Substitutions in a nanobody against a DUF971 family protein

An exposed β-strand poses a mixed chemical problem. Its backbone and polar side chains give up water readily only when offered other hydrogen bonds, while nearby nonpolar groups call for a surface of matching shape. Here the strand belongs to a DUF971 family protein from Oxalobacteraceae, and the binder is a nanobody. All structures and outcomes come from computer predictions of the interface, with nothing measured.

The target sequence, possibly one domain of the protein, is MTPLSIEHDADAAHMIIYWPDALMQRLDTGLLRRSCRCADCASRARAGQVPSSGAGLRLMRIVPVGSYGVQLVFSDGHERGIYPWPYLRGL

The starting nanobody is QLQLVESGGGLVQAGGSLRLSCTASGFTAEMGWFRQGPGKEREFVASIISYRGTTYYADSVKGRFTISRDNAKNTLYLQMNSLKSEDTAVYYCAASAYTRGGGDYREGDYDYWGKGTRVTVSS

Modelled complex:
Amino acid sequence: MTPLSIEHDADAAHMIIYWPDALMQRLDTGLLRRSCRCADCASRARAGQVPSSGAGLRLMRIVPVGSYGVQLVFSDGHERGIYPWPYLRGL
Amino acid sequence: QLQLVESGGGLVQAGGSLRLSCTASGFTAEMGWFRQGPGKEREFVASIISYRGTTYYADSVKGRFTISRDNAKNTLYLQMNSLKSEDTAVYYCAASAYTRGGGDYREGDYDYWGKGTRVTVSS
Repeated sequence: MTPLSIEHDADAAHMIIYWPDALMQRLDTGLLRRSCRCADCASRARAGQVPSSGAGLRLMRIVPVGSYGVQLVFSDGHERGIYPWPYLRGL
Repeated sequence: QLQLVESGGGLVQAGGSLRLSCTASGFTAEMGWFRQGPGKEREFVASIISYRGTTYYADSVKGRFTISRDNAKNTLYLQMNSLKSEDTAVYYCAASAYTRGGGDYREGDYDYWGKGTRVTVSS
């Protein structure tokens, strides 16, 4: 399921996804950062490292990846995470 | 990489009409049209928030141009009526993966751009 829209302001601590089934999903930036599944984050999780709290973190850019999802760029410089639409939906 | 492909440009007499199209290869939350006339900076023409269908227009085109979007075809349109010689420009399709909820009228608000399609309005 592909979103109808995404709303975000760089000063906001969240993004809002509008889904075709009328769900309005609010996702905090900290939650998004803790949910990153890039190779580095997956490796830290396998090693038992505690995820960052994400306090004060901002979502800087939302970059489409084909029709599959988005790449999220965070204010801490982390940008390697790809978030498929089904994954975002389940957060 | 998101790709935007414009079409529909051409030569038209003043007072005439033309419709531009732009097809996006992936998800967009907001799309718009910009134009660059001879010797001028690129300027905002119109934008639309894909989900809500909310539209925004530059004052110079209000009442003459209509922006619309077919979400199923992932295609943006610009219907241009009552064309004037000052509408002569290369028209660019632009897109962003998100919206701030108000019309994005600056070039820096858009991350993706087409190559442009030329519109020439003859007197």

Numbering runs sequentially along each chain, without an antibody scheme. The target strand spans Leu4 to Glu7, and the binder's Thr99 pairs backbone to backbone with target Ile6 and His8. Each candidate is made from, and compared with, the best design so far, called the incumbent.

The first candidate changes binder arginine 52 to tyrosine and alanine 97 to histidine. Arg52, in the second binding loop (CDR2), forms a salt bridge with target Glu7 and a hydrogen bond to Tyr18. Ala97, in CDR3, rests against target Ile62 and Pro64. Predicted affinity goes down sharply, and no reliable pose emerges. Lost charge, crowding by histidine or both could be responsible.

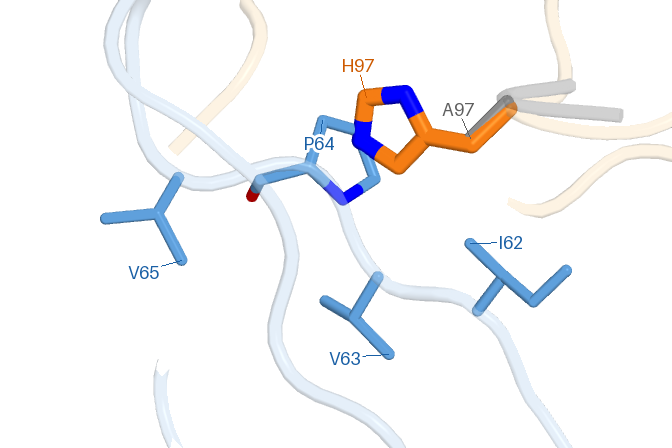
Alanine 97 to histidine, overlaid on the earlier pose, with the old side chain gray, the new one orange and target Ile62 to Val65 blue. The close-ups each come from a single predicted structure, whose polar contacts are dashed; the text follows the consensus of the predictions, so the two can differ.

The next changes tyrosine 112 to arginine at the end of CDR3, where the ring lies against target Pro64. With this substitution, the binder is predicted to hold the target less firmly. Its placement is uncertain, but a flexible, charged chain probably matches proline less well than an aromatic face does.

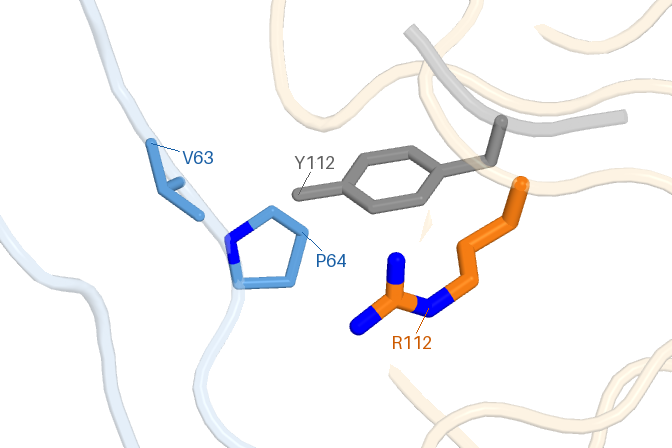
Tyrosine 112 to arginine, beside target Val63 and Pro64.

In CDR1, alanine 29 to glutamine replaces a residue that only grazes target Ser5 and Ile6. The change seems to hurt predicted binding badly. There is no dependable pose, though glutamine may be too long to sit so near the strand.

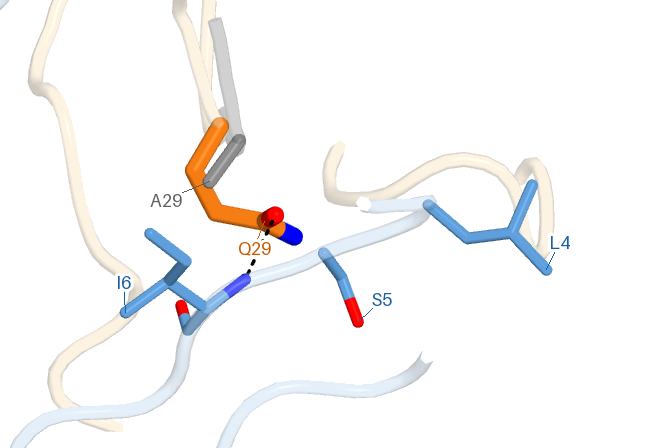
Alanine 29 to glutamine, beside target Leu4, Ser5 and Ile6.

Another candidate combines phenylalanine 27 to proline with tyrosine 98 to leucine. Phe27 nestles among target Pro3, Ser5, Ile6 and Trp85, while the binder's Tyr98 covers target Ile6, His8 and Ile62. The pair is predicted to weaken binding greatly, leaving the complex poorly defined. Removing these rings plausibly costs packing, but their effects cannot be separated here.

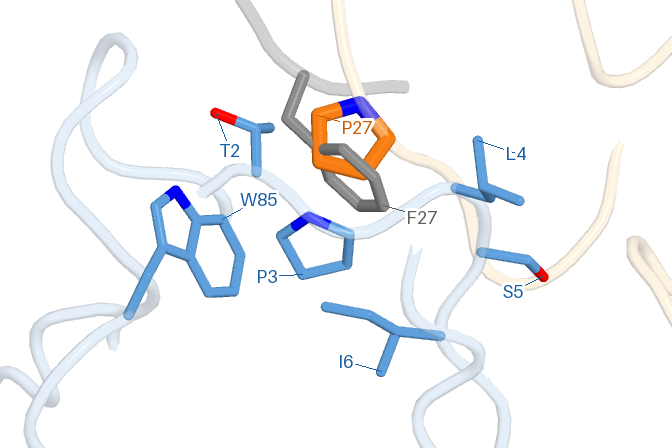
Phenylalanine 27 to proline, with target Thr2 to Ile6 and Trp85.

Arginine 52 to histidine alters the partner of target Glu7 and Tyr18 on its own. Judged against the incumbent, still the starting design, the effect on computed binding is a reduction. The new contacts are unresolved. Histidine is shorter and mostly uncharged, so, like tyrosine, it is unlikely to preserve the salt bridge.

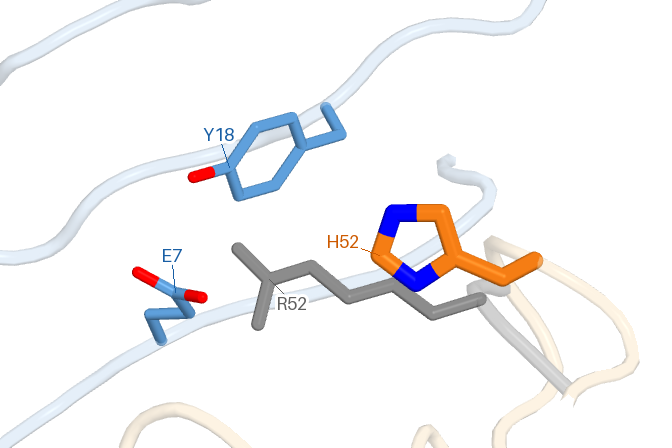
Arginine 52 to histidine, with target Glu7 and Tyr18.

Next come glycine 101 to arginine and glycine 108 to serine, both in CDR3. Gly101 brushes target Glu7, and the binder's Gly108 has no lasting contact with the target. Predicted affinity goes up, and both substitutions enter the incumbent. Arg101 only skims target Glu7 and Asp9, while binder Ser108 stays unengaged. Elsewhere, Phe27 gains a backbone hydrogen bond with target Gly66, and Ala29 settles against target Ser5, although Arg52 loses its bond to target Tyr18 and Thr99 its packing on target Glu7. A positive charge near acidic residues may help, as may a stiffer loop, but neither substitution can be credited alone.

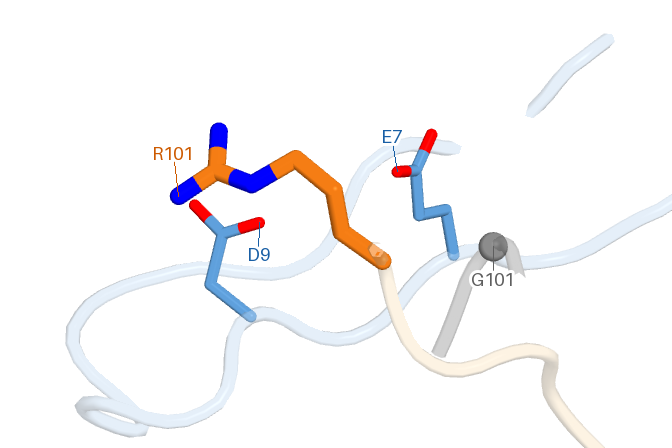
Glycine 101 to arginine, with target Glu7 and Asp9.

On this incumbent, tyrosine 98 to leucine is made alone, replacing the ring over target Ile6, His8 and Ile62. The modelled binder holds the target far less firmly and finds no convincing pose. Being hydrophobic is apparently not enough at this position.

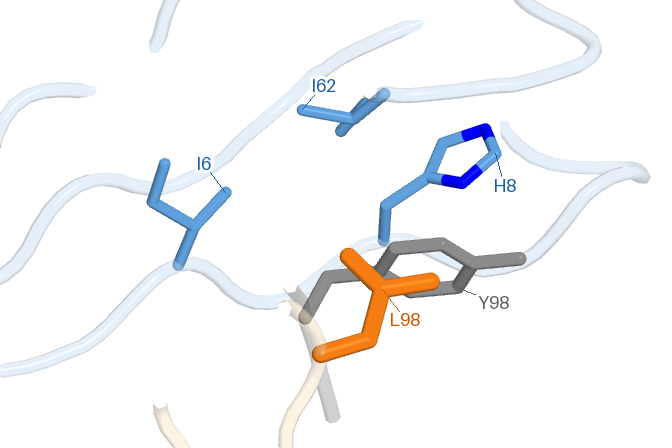
Tyrosine 98 to leucine, with target Ile6, His8 and Ile62.

Tyrosine 98 to glutamine offers the same target residues a flexible, polar side chain. The change seems to hurt predicted binding. The geometry is uncertain, but an amide may pay for shedding water beside the isoleucines without finding a partner.

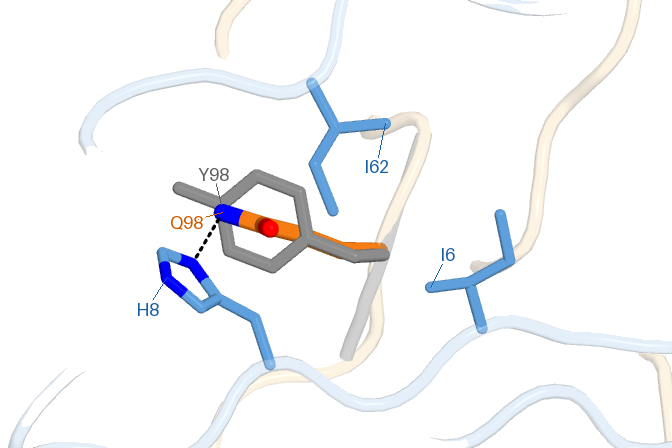
Tyrosine 98 to glutamine, with target Ile6, His8 and Ile62.

Tyrosine 98 to isoleucine exchanges the ring on that patch for a chain that branches next to the backbone. It is predicted to weaken binding greatly, with no trustworthy pose. As with leucine, a branched group may fit poorly where a flat one lies comfortably.

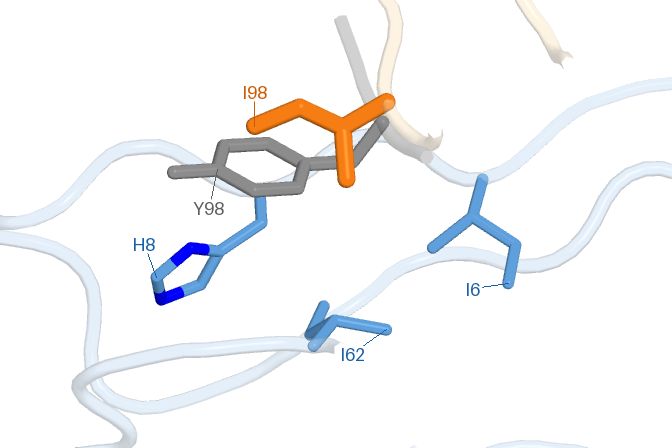
Tyrosine 98 to isoleucine, with target Ile6, His8 and Ile62.

The following candidate pairs tyrosine 98 to leucine with arginine 100 to leucine. Tyr98 covers the patch just described, and Arg100 makes glancing contact with target His8. The effect on computed binding is a large reduction, and the pose is unresolved. Leucine at 98 is already damaging alone, so the comparison shows only that the second substitution does not rescue it.

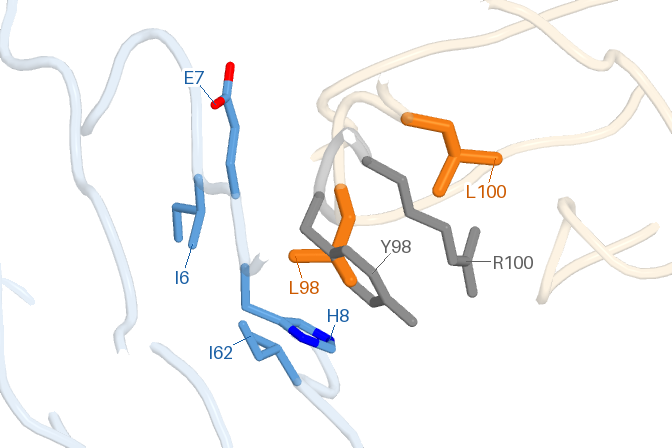
Tyrosine 98 to leucine and arginine 100 to leucine, with target Ile6, Glu7, His8 and Ile62.

Phenylalanine 27 to histidine changes the residue that meets target Pro3, Ser5, Ile6 and Trp85 and now bonds through its backbone to Gly66. Predicted affinity falls steeply, and the binder cannot be placed with confidence. This largely nonpolar pocket probably prefers a full hydrophobic aromatic ring, which neither histidine nor proline supplies.

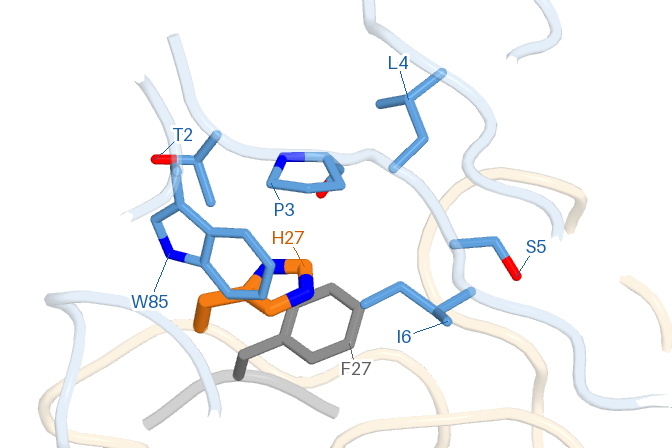
Phenylalanine 27 to histidine, with target Thr2 to Ile6 and Trp85.

Tyrosine 98 to valine shortens the side chain lying on target Ile6, His8 and Ile62. With valine, the binder is expected to hold the target less firmly. Val98 still reaches His8 and Ile62 but leaves Ile6. Binder Ala97 loses target Ile62, and Thr99 gives up its backbone bond with target His8 while gaining a hydrogen bond to Ser5. This suggests that an ill-fitting side chain can disturb its neighbors' pairing with the strand.

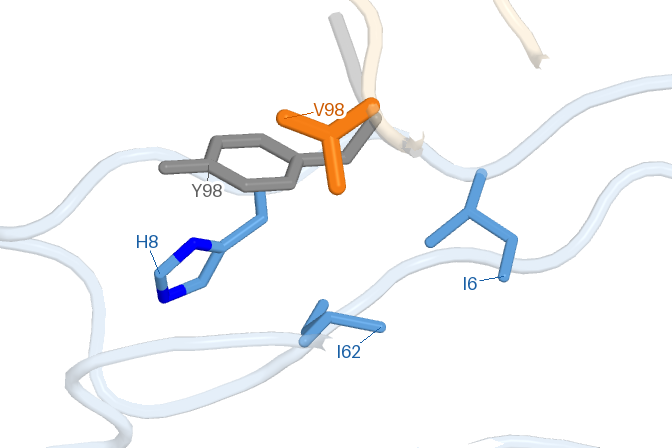
Tyrosine 98 to valine, with target Ile6, His8 and Ile62.

Glutamate 30 to valine alters a CDR1 residue with no persistent target contact. The change seems to help predicted binding and is carried forward. Val30 makes no stable contact either, although Arg101 now leans on target Asp9. The contacts do not readily explain the gain, but removing a negative charge might ease the approach to an acidic site.

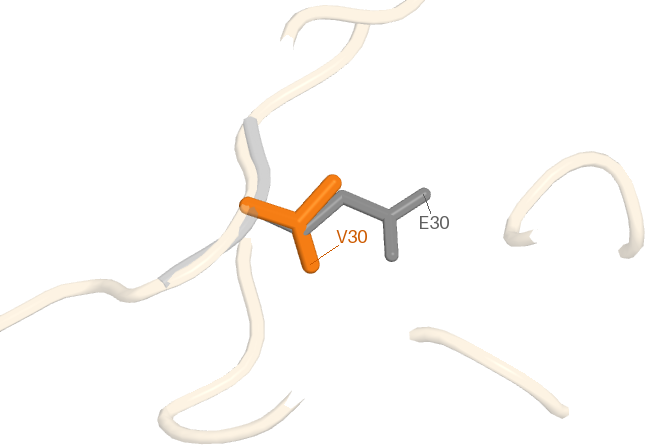
Glutamate 30 to valine, with no target residue near enough to draw.

Alanine 29 to serine adds a hydroxyl to the residue resting on target Ser5. It is predicted to strengthen binding greatly, and this candidate becomes the incumbent. Ser29 keeps that packing, bonds through its backbone to Ser5, and uses its hydroxyl to bond to the backbone of target Ile6. The backbone of binder Tyr51 also gains a bond to Ser5. Serine appears small enough to fit while satisfying the strand's polar groups.

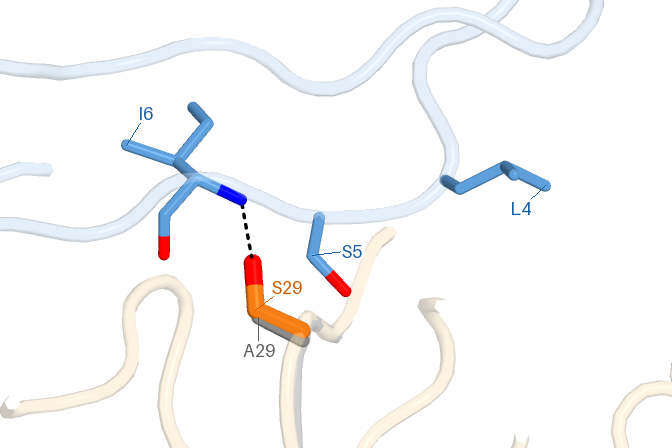
Alanine 29 to serine, beside target Leu4, Ser5 and Ile6.

Tyrosine 51 to methionine changes a CDR2 residue that touches target Leu4 and Tyr18, besides bonding to Ser5. The computed effect on binding is roughly neutral, so the incumbent stays. Met51 retains only Leu4, and binder Ser29 loses its backbone bond to target Ser5. New packing, of Phe27 on target Thr2 and Arg52 on target Leu4, may compensate.

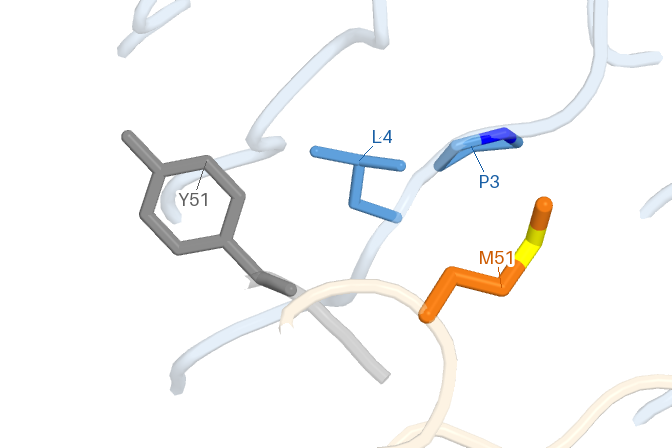
Tyrosine 51 to methionine, with the old binder overlaid on the new pose beside target Pro3 and Leu4.

Tyrosine 98 to alanine trims the side chain over target Ile6, His8 and Ile62 to a methyl group. Predicted affinity stays about the same, and tyrosine is retained. Ala98 touches only Ile6, while binder Ser29 loses its backbone bond to target Ser5 and Arg101 its packing on target Asp9. These losses do not explain the tolerance. Perhaps an empty space costs less than a misfitting side chain, or this incumbent depends less on the ring than earlier ones do.

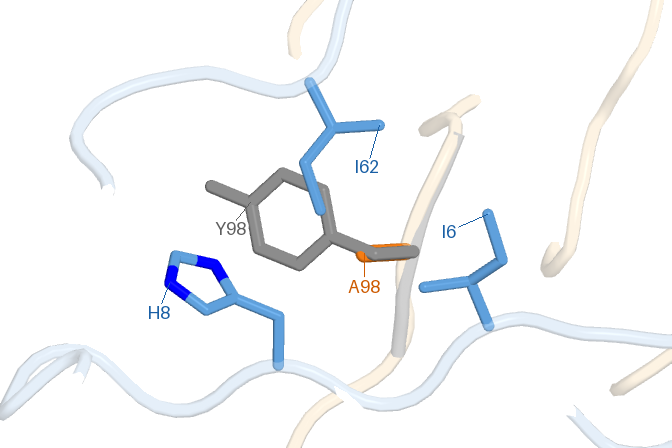
Tyrosine 98 to alanine, with target Ile6, His8 and Ile62.

Serine 29 to asparagine puts an amide on the residue bonded to target Ser5 and Ile6. With it, the binder is predicted to hold the target far less firmly, and no clear pose forms. Together with glutamine, this suggests that polarity helps here only in a small side chain.

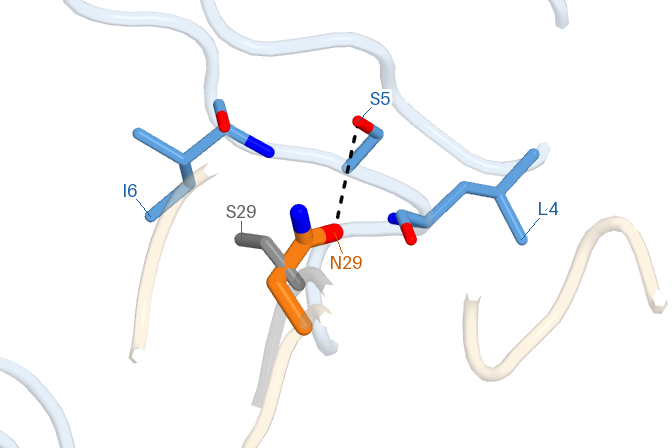
Serine 29 to asparagine, beside target Leu4, Ser5 and Ile6.

The best design overall carries alanine 29 to serine, glutamate 30 to valine, glycine 101 to arginine and glycine 108 to serine. Its sequence is QLQLVESGGGLVQAGGSLRLSCTASGFTSVMGWFRQGPGKEREFVASIISYRGTTYYADSVKGRFTISRDNAKNTLYLQMNSLKSEDTAVYYCAASAYTRRGGDYRESDYDYWGKGTRVTVSS

It is predicted to bind far better than the start, with a confidently modelled interface. Here the salt bridge to target Glu7 comes from binder Arg101 instead of Arg52, and Arg101 also packs against and hydrogen-bonds to target Asp9.

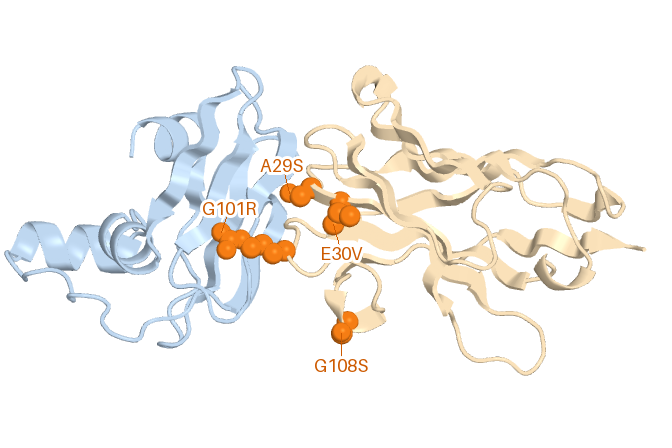
The final complex, with the target pale blue, the binder pale orange and side chains that differ from the start as orange spheres.

Against this target, the predictions favor a binder that hydrogen-bonds along the exposed strand and covers the nonpolar surface beside it. On the binder, the Thr99 backbone and a small hydroxyl side chain at 29 supply the central bonds. Phenylalanine at 27 suits the pocket by target Trp85, and tyrosine at 112 joins alanine at 97 against target Pro64. Arginine near target Glu7 and Asp9, with uncharged valine at binder position 30, appears to suit the acidic stretch. Position 51 accepts tyrosine or methionine, and 98 accepts tyrosine or, at least in the final background, alanine. The predictions disfavor amide side chains at 29, histidine at 27 or 52, arginine at 112, and branched aliphatic residues or glutamine at 98.